# Shaping a minibinder against nucleoid-associated protein A2Z29_03140

The target, the bacterial nucleoid-associated protein A2Z29_03140: MNKHMLQQAQRLQAQLLKAQEELANLTVEASSGGGAVTVNMNGQQQIVSVKISPEVVNPQDVEMLEDMVLTAVREAQVKAQEAAAKKMGGLTGGLKIPGLM

The starting binder, 76 residues long: SERERRRLFRRLTRKVRRYARRYPDDPEIQGIVSIFRSVARVAREAMRGGASALTATLVAFLATLIALIEVVIRSQ

The site ran along the target's N-terminal helical stretch from H4 to L23, and took in a loop at Q44 to Q46 and a C-terminal region from Q81 onward. The binder faced it with helices 2 and 3. From helix 2, I32 lay against target M5 and L6, and I35 against target A9, Q10 and Q13. From helix 3, F61 covered target L12, Q13 and L16. Between these helices, binder A51 met target Q44.

All the structures and effects described here were predicted by a model, and none was checked by experiment. Each round mutated the baseline, meaning the best design so far, and was judged against it.

## The middle of helix 2

Round 1 made the binder mutation I35→W, which was expected to hurt badly. Isoleucine had rested on target A9, Q10 and Q13, whereas the tryptophan variant could not be placed reliably on the target. The large indole ring may have been too bulky for the space between the helices.

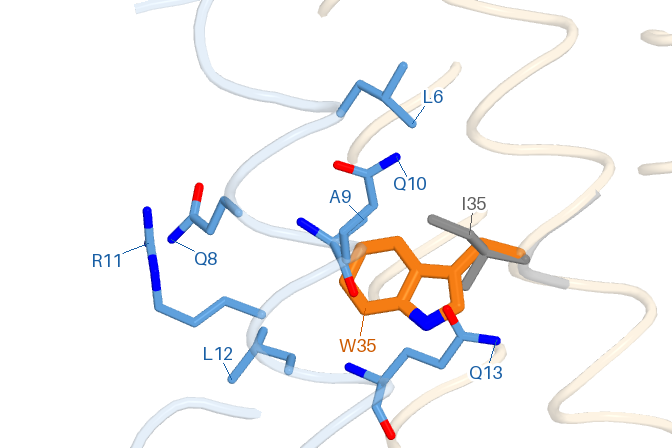
Binder I35→W laid onto the baseline pose, with the old side chain gray, the new one orange, and target residues, including A9, Q10 and Q13, blue. The close-ups each come from a single predicted structure, whose polar contacts are dashed; the description keeps to bonds found in a majority of the models.

## The edges of the interface and beyond

In round 2, A56→R on helix 3 was expected to help, and it entered the baseline. Alanine had made no lasting contact, and arginine only grazed target A85. Elsewhere, binder A53, L68 and V71 gained packing with target A84, I97 and L100 respectively, while binder V42 eased away from target Q20. Any benefit seemed to come indirectly, through the seating of helix 3.

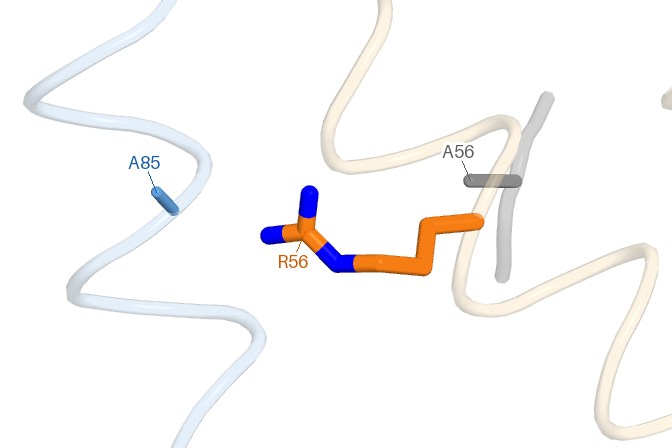
Binder A56→R beside target A85.

Round 3 brought V42→S on helix 2, a mutation expected to help and therefore kept. Both side chains merely brushed target Q20, but binder P27 gained contact with target M1, binder V39 with target L16, and binder E28 with the backbone of target H4. A small polar residue may have suited this lightly engaged position, though the local contacts did not explain the gain.

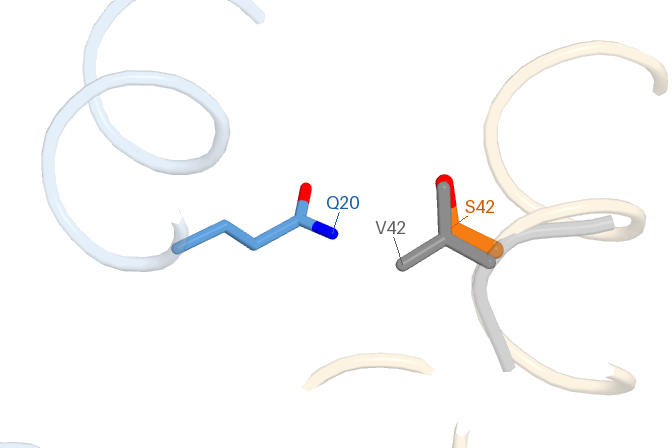
Binder V42→S near target Q20.

R5→T, in round 4, was expected to make little difference and was not kept. Neither residue at this helix 1 position had a steady partner on the target. The loss of packing between binder P27 and target M1, and between binder A67 and target L100, carried no evident cost.

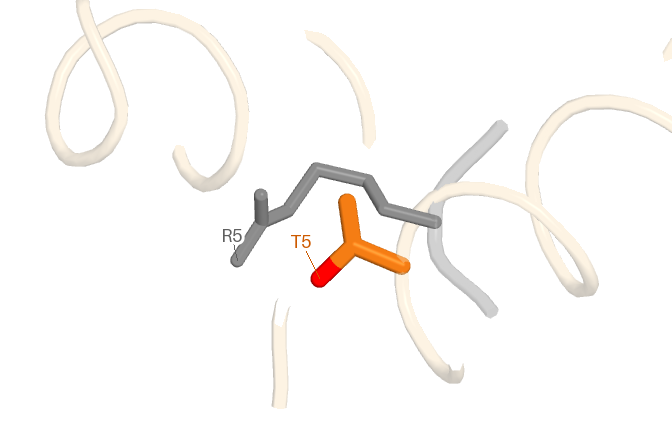
Binder R5→T, with no target residue near enough to draw.

Round 5 tried V71→G late in helix 3, which was expected neither to help nor to hurt, so valine stayed. It had leaned on target M5 and L100, while glycine scarcely reached M5. Some other contacts went too, but a hydrogen bond from binder T57 to target T92 and packing of binder A63 against target P98 may have compensated.

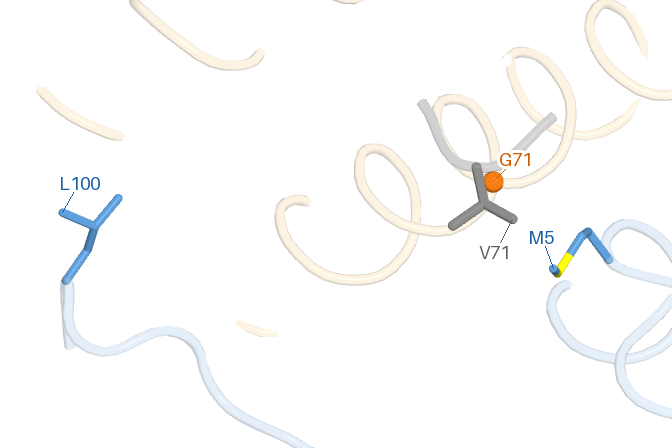
Binder V71→G with target M5 and L100.

## The facing helices

In round 6, I35→E was expected to hurt severely. The isoleucine's fit against target A9, Q10 and Q13 gave way to a complex with no dependable arrangement. Burying a carboxylate without a countercharge is costly, which offered a plausible reason.

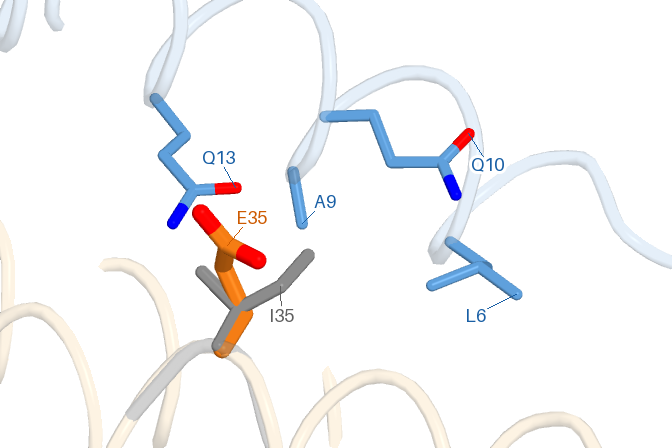
Binder I35→E laid onto the baseline pose, near target L6, A9, Q10 and Q13.

Round 7 combined G31→R, A51→I and F61→Y, together expected to hurt greatly. In the baseline, G31 had skimmed target L6, A51 had met target Q44 and Q45, and F61 had covered target L12, Q13, L16 and L95. The variant had no trustworthy placement. Every mutation added bulk, so crowding was possible, but none could be blamed individually.

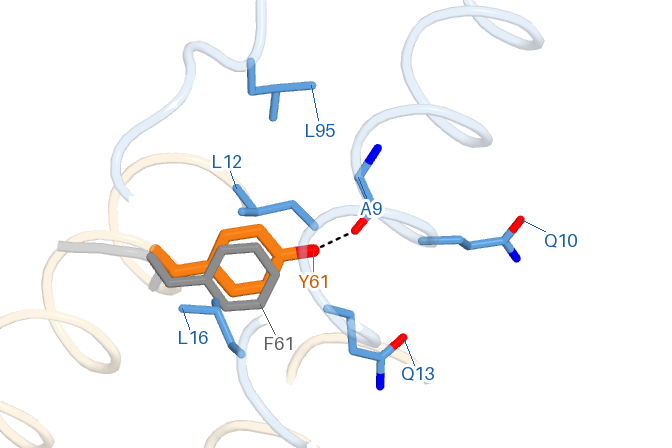
Binder F61→Y among target residues including L12, Q13, L16 and L95.

The set in round 8, I35→S, S52→N and L68→A, was expected to do considerable harm. It left the binder's position uncertain. S52 had hardly reached target Q81, but I35 had sat on the target's N-terminal helix and L68 against target M5, A9 and I97. Shrinking both hydrophobic residues probably removed useful packing, although their effects were not separated.

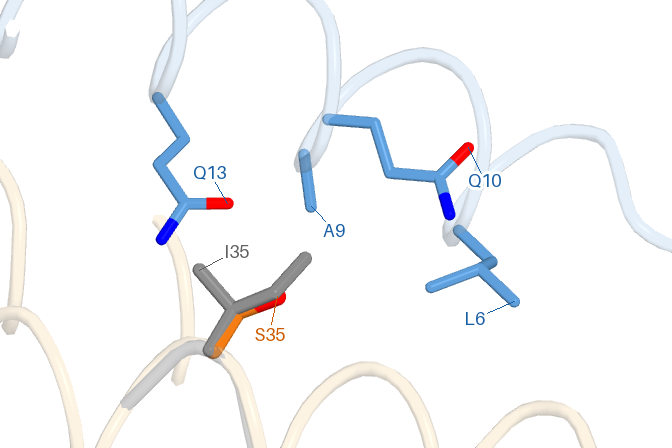
Binder I35→S laid onto the baseline pose, facing target L6, A9, Q10 and Q13.

## The connecting loop and the start of helix 3

Round 9 introduced A51→F, and this was expected to hurt. Alanine had nestled against target Q44 and Q45, while phenylalanine touched target G43, Q44 and A84. Nearby, binder L54 lost its hold on target L23 and Q44, suggesting that the ring found room at its neighbour's expense.

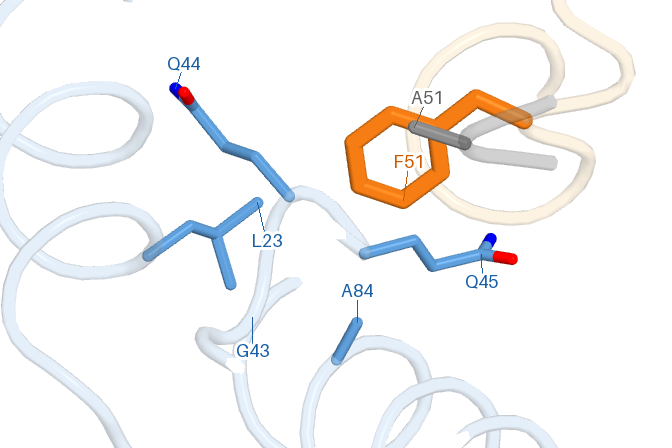
Binder A51→F with target L23, G43, Q44, Q45 and A84.

L54→F was expected to hurt in round 10. The ring kept leucine's contact with target L23 and exchanged target Q44 for Q20 and M88. Far away, binder E28 lost its hydrogen bond to the backbone of target H4. The larger residue may have shifted the binder, so reaching new partners did not make a better design.

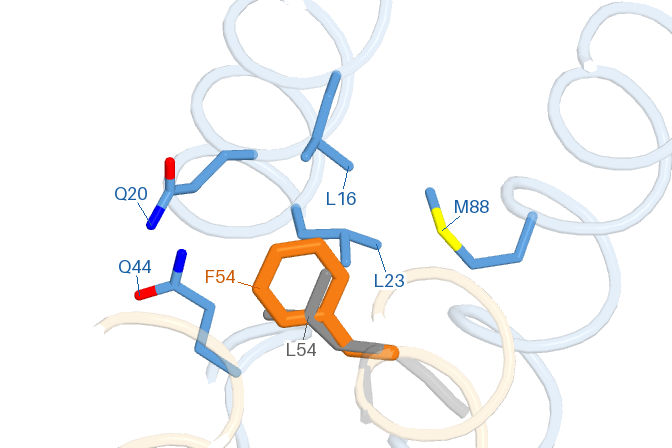
Binder L54→F with target L16, Q20, L23, Q44 and M88.

## Along helices 2 and 3

In round 11, I32→W was expected to hurt a great deal. Tryptophan touched the same target residues as isoleucine, M5, L6 and A9. However, binder P27 and E28 lost contacts with target M1, K3 and H4, even as binder S38 and L54 gained others farther along. The ring may have pried the target's N-terminus away.

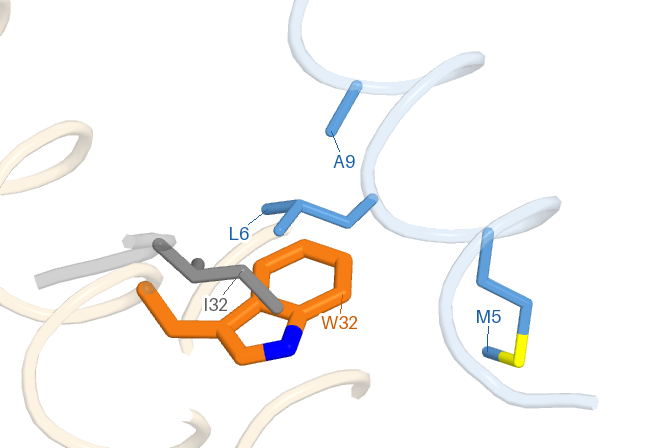
Binder I32→W against target M5, L6 and A9.

Round 12 joined I35→H, F61→V and T64→Y, a combination expected to hurt heavily. The original residues had touched the target from A9 to L16 and at L95 and I97, but no convincing complex emerged for the variant. Earlier rounds made position 35 a suspect, without clearing the other two.

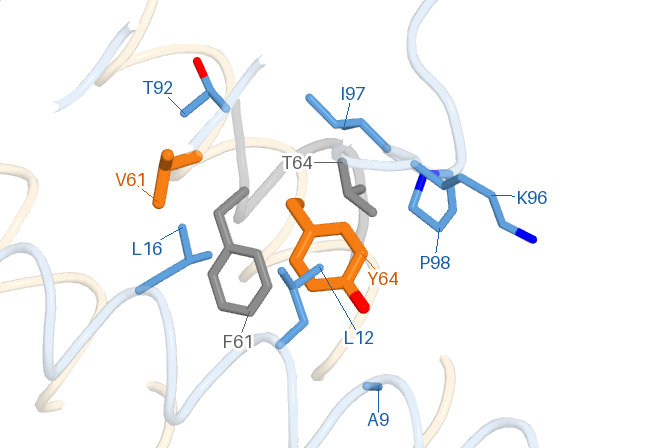
Binder T64→Y and F61→V near target residues including L12, L16 and I97.

Round 13 joined R5→T, G49→R and F61→A, a combination expected to help, and all three entered the baseline. T5 stayed clear of the target. Where glycine had only skirted target Q45, R49 formed hydrogen bonds with the backbone and side chain of target Q44 and lay against Q46. Arginine's reach and hydrogen bond donors were a natural match for this glutamine-rich loop.

Binder A61 retained target L12 and L16 but gave up Q13 and L95. Meanwhile, binder T64 and L65 gained packing with target L12, and binder L54 with target Q20. Removing the ring may have let helix 3 settle closer, but F61→A was never tried alone.

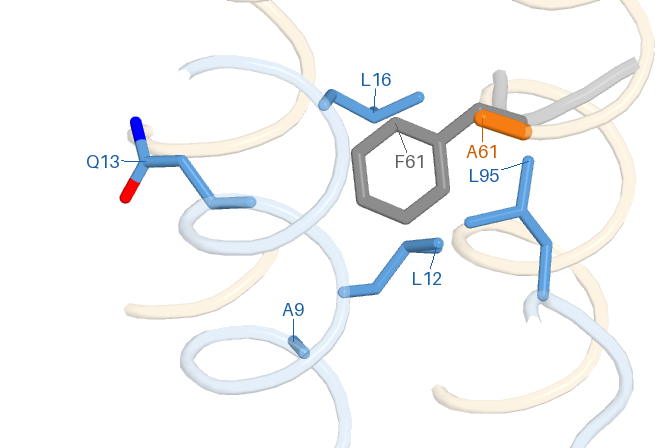
Binder F61→A with target A9, L12, Q13, L16 and L95.

For round 14, the mutations were I32→V, R56→F and L58→R, and they were expected to hurt sharply. V32 preserved contact with target M5, L6 and A9. F56 reached target T92, I97 and L100, where arginine had just grazed Q81. R58 traded leucine's packing against target L16 for a hydrogen bond to Q20. Binder E28 also lost its bonds to the backbone of target H4 and M5, suggesting a shifted fit that could not be traced to one mutation.

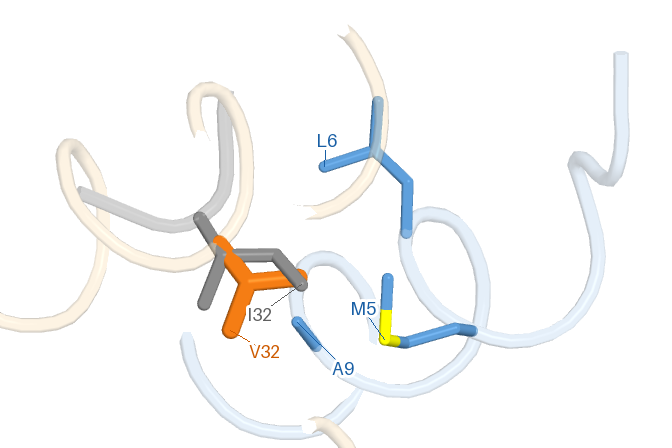
Binder I32→V beside target M5, L6 and A9.

I35→K, in round 15, was expected to hurt badly. Lysine touched and hydrogen-bonded to target Q13 but abandoned A9 and Q10, and binder E28 lost contacts with target K3, H4 and L6. The new polar bond apparently could not replace the isoleucine's close nonpolar fit.

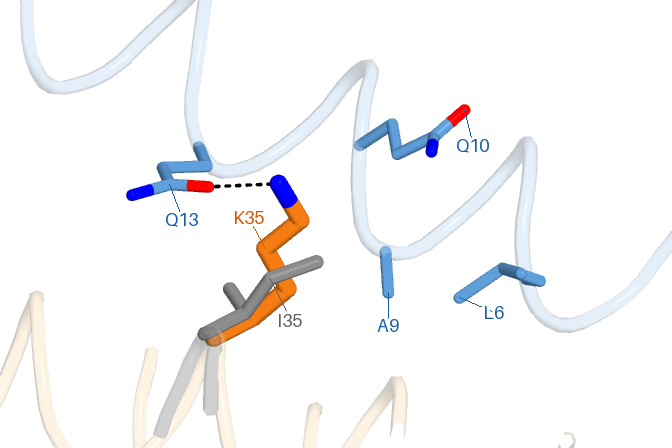
Binder I35→K with target L6, A9, Q10 and Q13.

## The target's glutamine loop

Round 16 tested A51→Y, which was expected to hurt substantially. Tyrosine kept alanine's contacts with target Q44 and Q45, adding A84 and a hydrogen bond to the backbone of target G43. Yet binder R49 lost its side-chain bond to target Q44 and its contact with Q46, and binder A53 lost target A84. As with phenylalanine, a large ring here seemed to displace its neighbours.

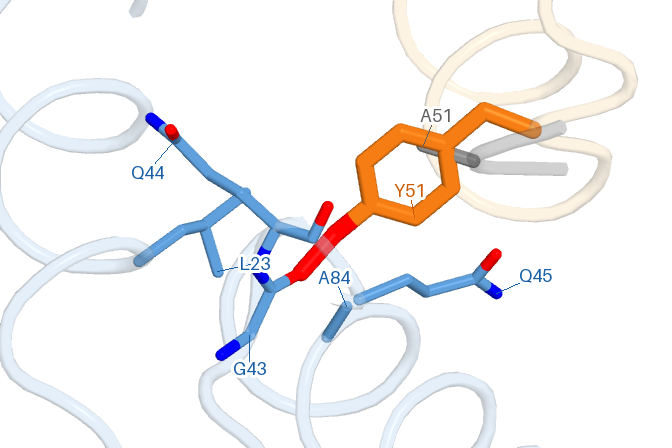
Binder A51→Y with target L23, G43, Q44, Q45 and A84.

In round 17, R49→P was expected to hurt. Arginine's bonds to target Q44 and packing against Q46 were reduced to faint contact with target Q44 and Q45. This supported a role for R49, although proline could also have distorted the end of helix 2.

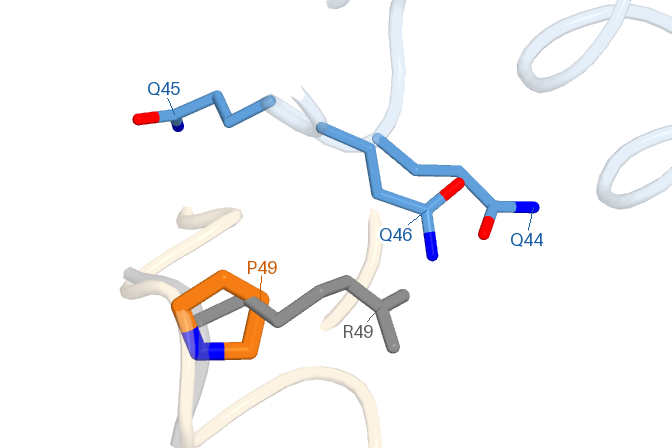
Binder R49→P beside target Q44, Q45 and Q46.

## Helix 2 and the target's N-terminal stretch

Round 18 applied I35→W to the updated baseline, where it was expected to hurt severely. This time the ring could be placed, against target A9, L12 and Q13 instead of A9, Q10 and Q13. Binder E28 gained target M1 but lost its bonds to the backbone of target H4 and M5, consistent with extra bulk disturbing the start of helix 2.

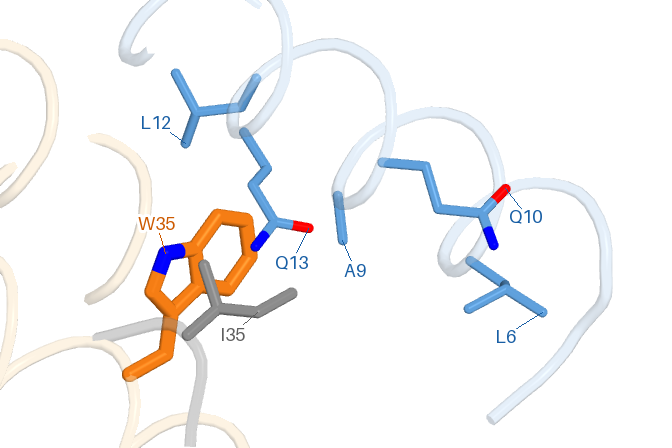
Binder I35→W with target L6, A9, Q10, L12 and Q13.

With G31→E in round 19, no appreciable change was expected, and the baseline stood. Glycine had barely met target L6, while glutamate rested against it and formed a salt bridge with target K3. Surface salt bridges compete with water, which may explain why this one added so little.

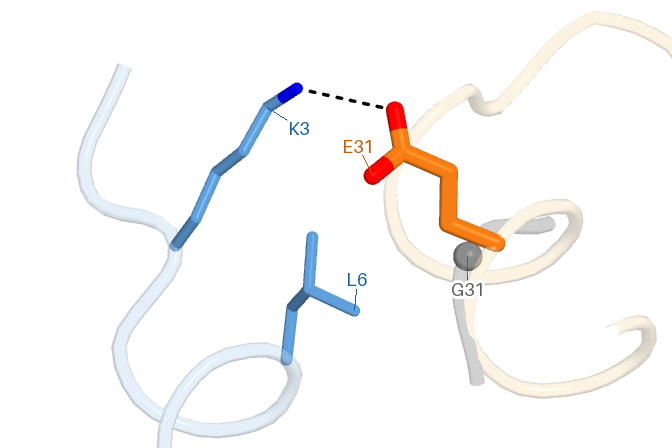
Binder G31→E near target K3 and L6.

## The whole interface

The best design came from round 13 and carried R5→T, V42→S, G49→R, A56→R and F61→A. It was predicted to be far better than the start, and its interface was modelled with confidence.

Its sequence: SERETRRLFRRLTRKVRRYARRYPDDPEIQGIVSIFRSVARSAREAMRRGASALTRTLVAALATLIALIEVVIRSQ

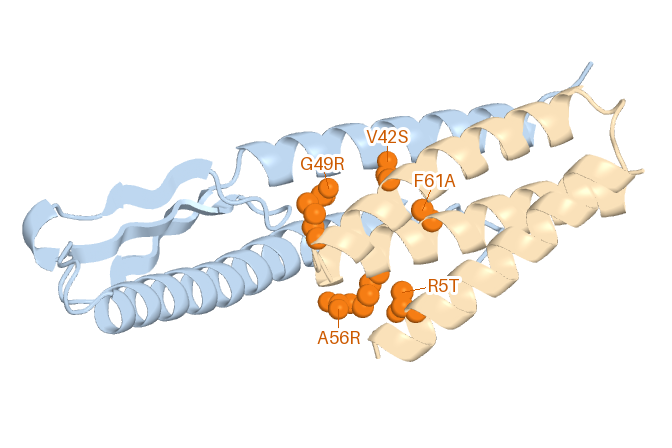
The final complex, with the target pale blue, the binder pale orange, and side chains that differ from the start as orange spheres.

Against this target, the predictions favored aliphatic side chains along the N-terminal helix. Binder I35, over target A9, Q10 and Q13, was the clearest case, since tryptophan, glutamate and lysine each fared far worse. Isoleucine was also preferred to tryptophan at binder position 32. Nearby, binder E28 hydrogen-bonded to the backbone of target H4 to L6, and several poorer variants lost some of those bonds, though E28 itself was never mutated.

On helix 3, leucine was favored over phenylalanine at position 54. Binder L58, L65 and L68 supplied further nonpolar packing around a small A61, but their individual contributions were not isolated. At the target's glutamine loop, the predictions favored a long hydrogen bond donor at binder position 49 and a small residue at 51, with polar S42 and R56 at the binder's margins. They argued against charge at binder position 35, aromatic rings at 32, 35, 51 and 54, and new contacts gained by unseating the neighbouring residues.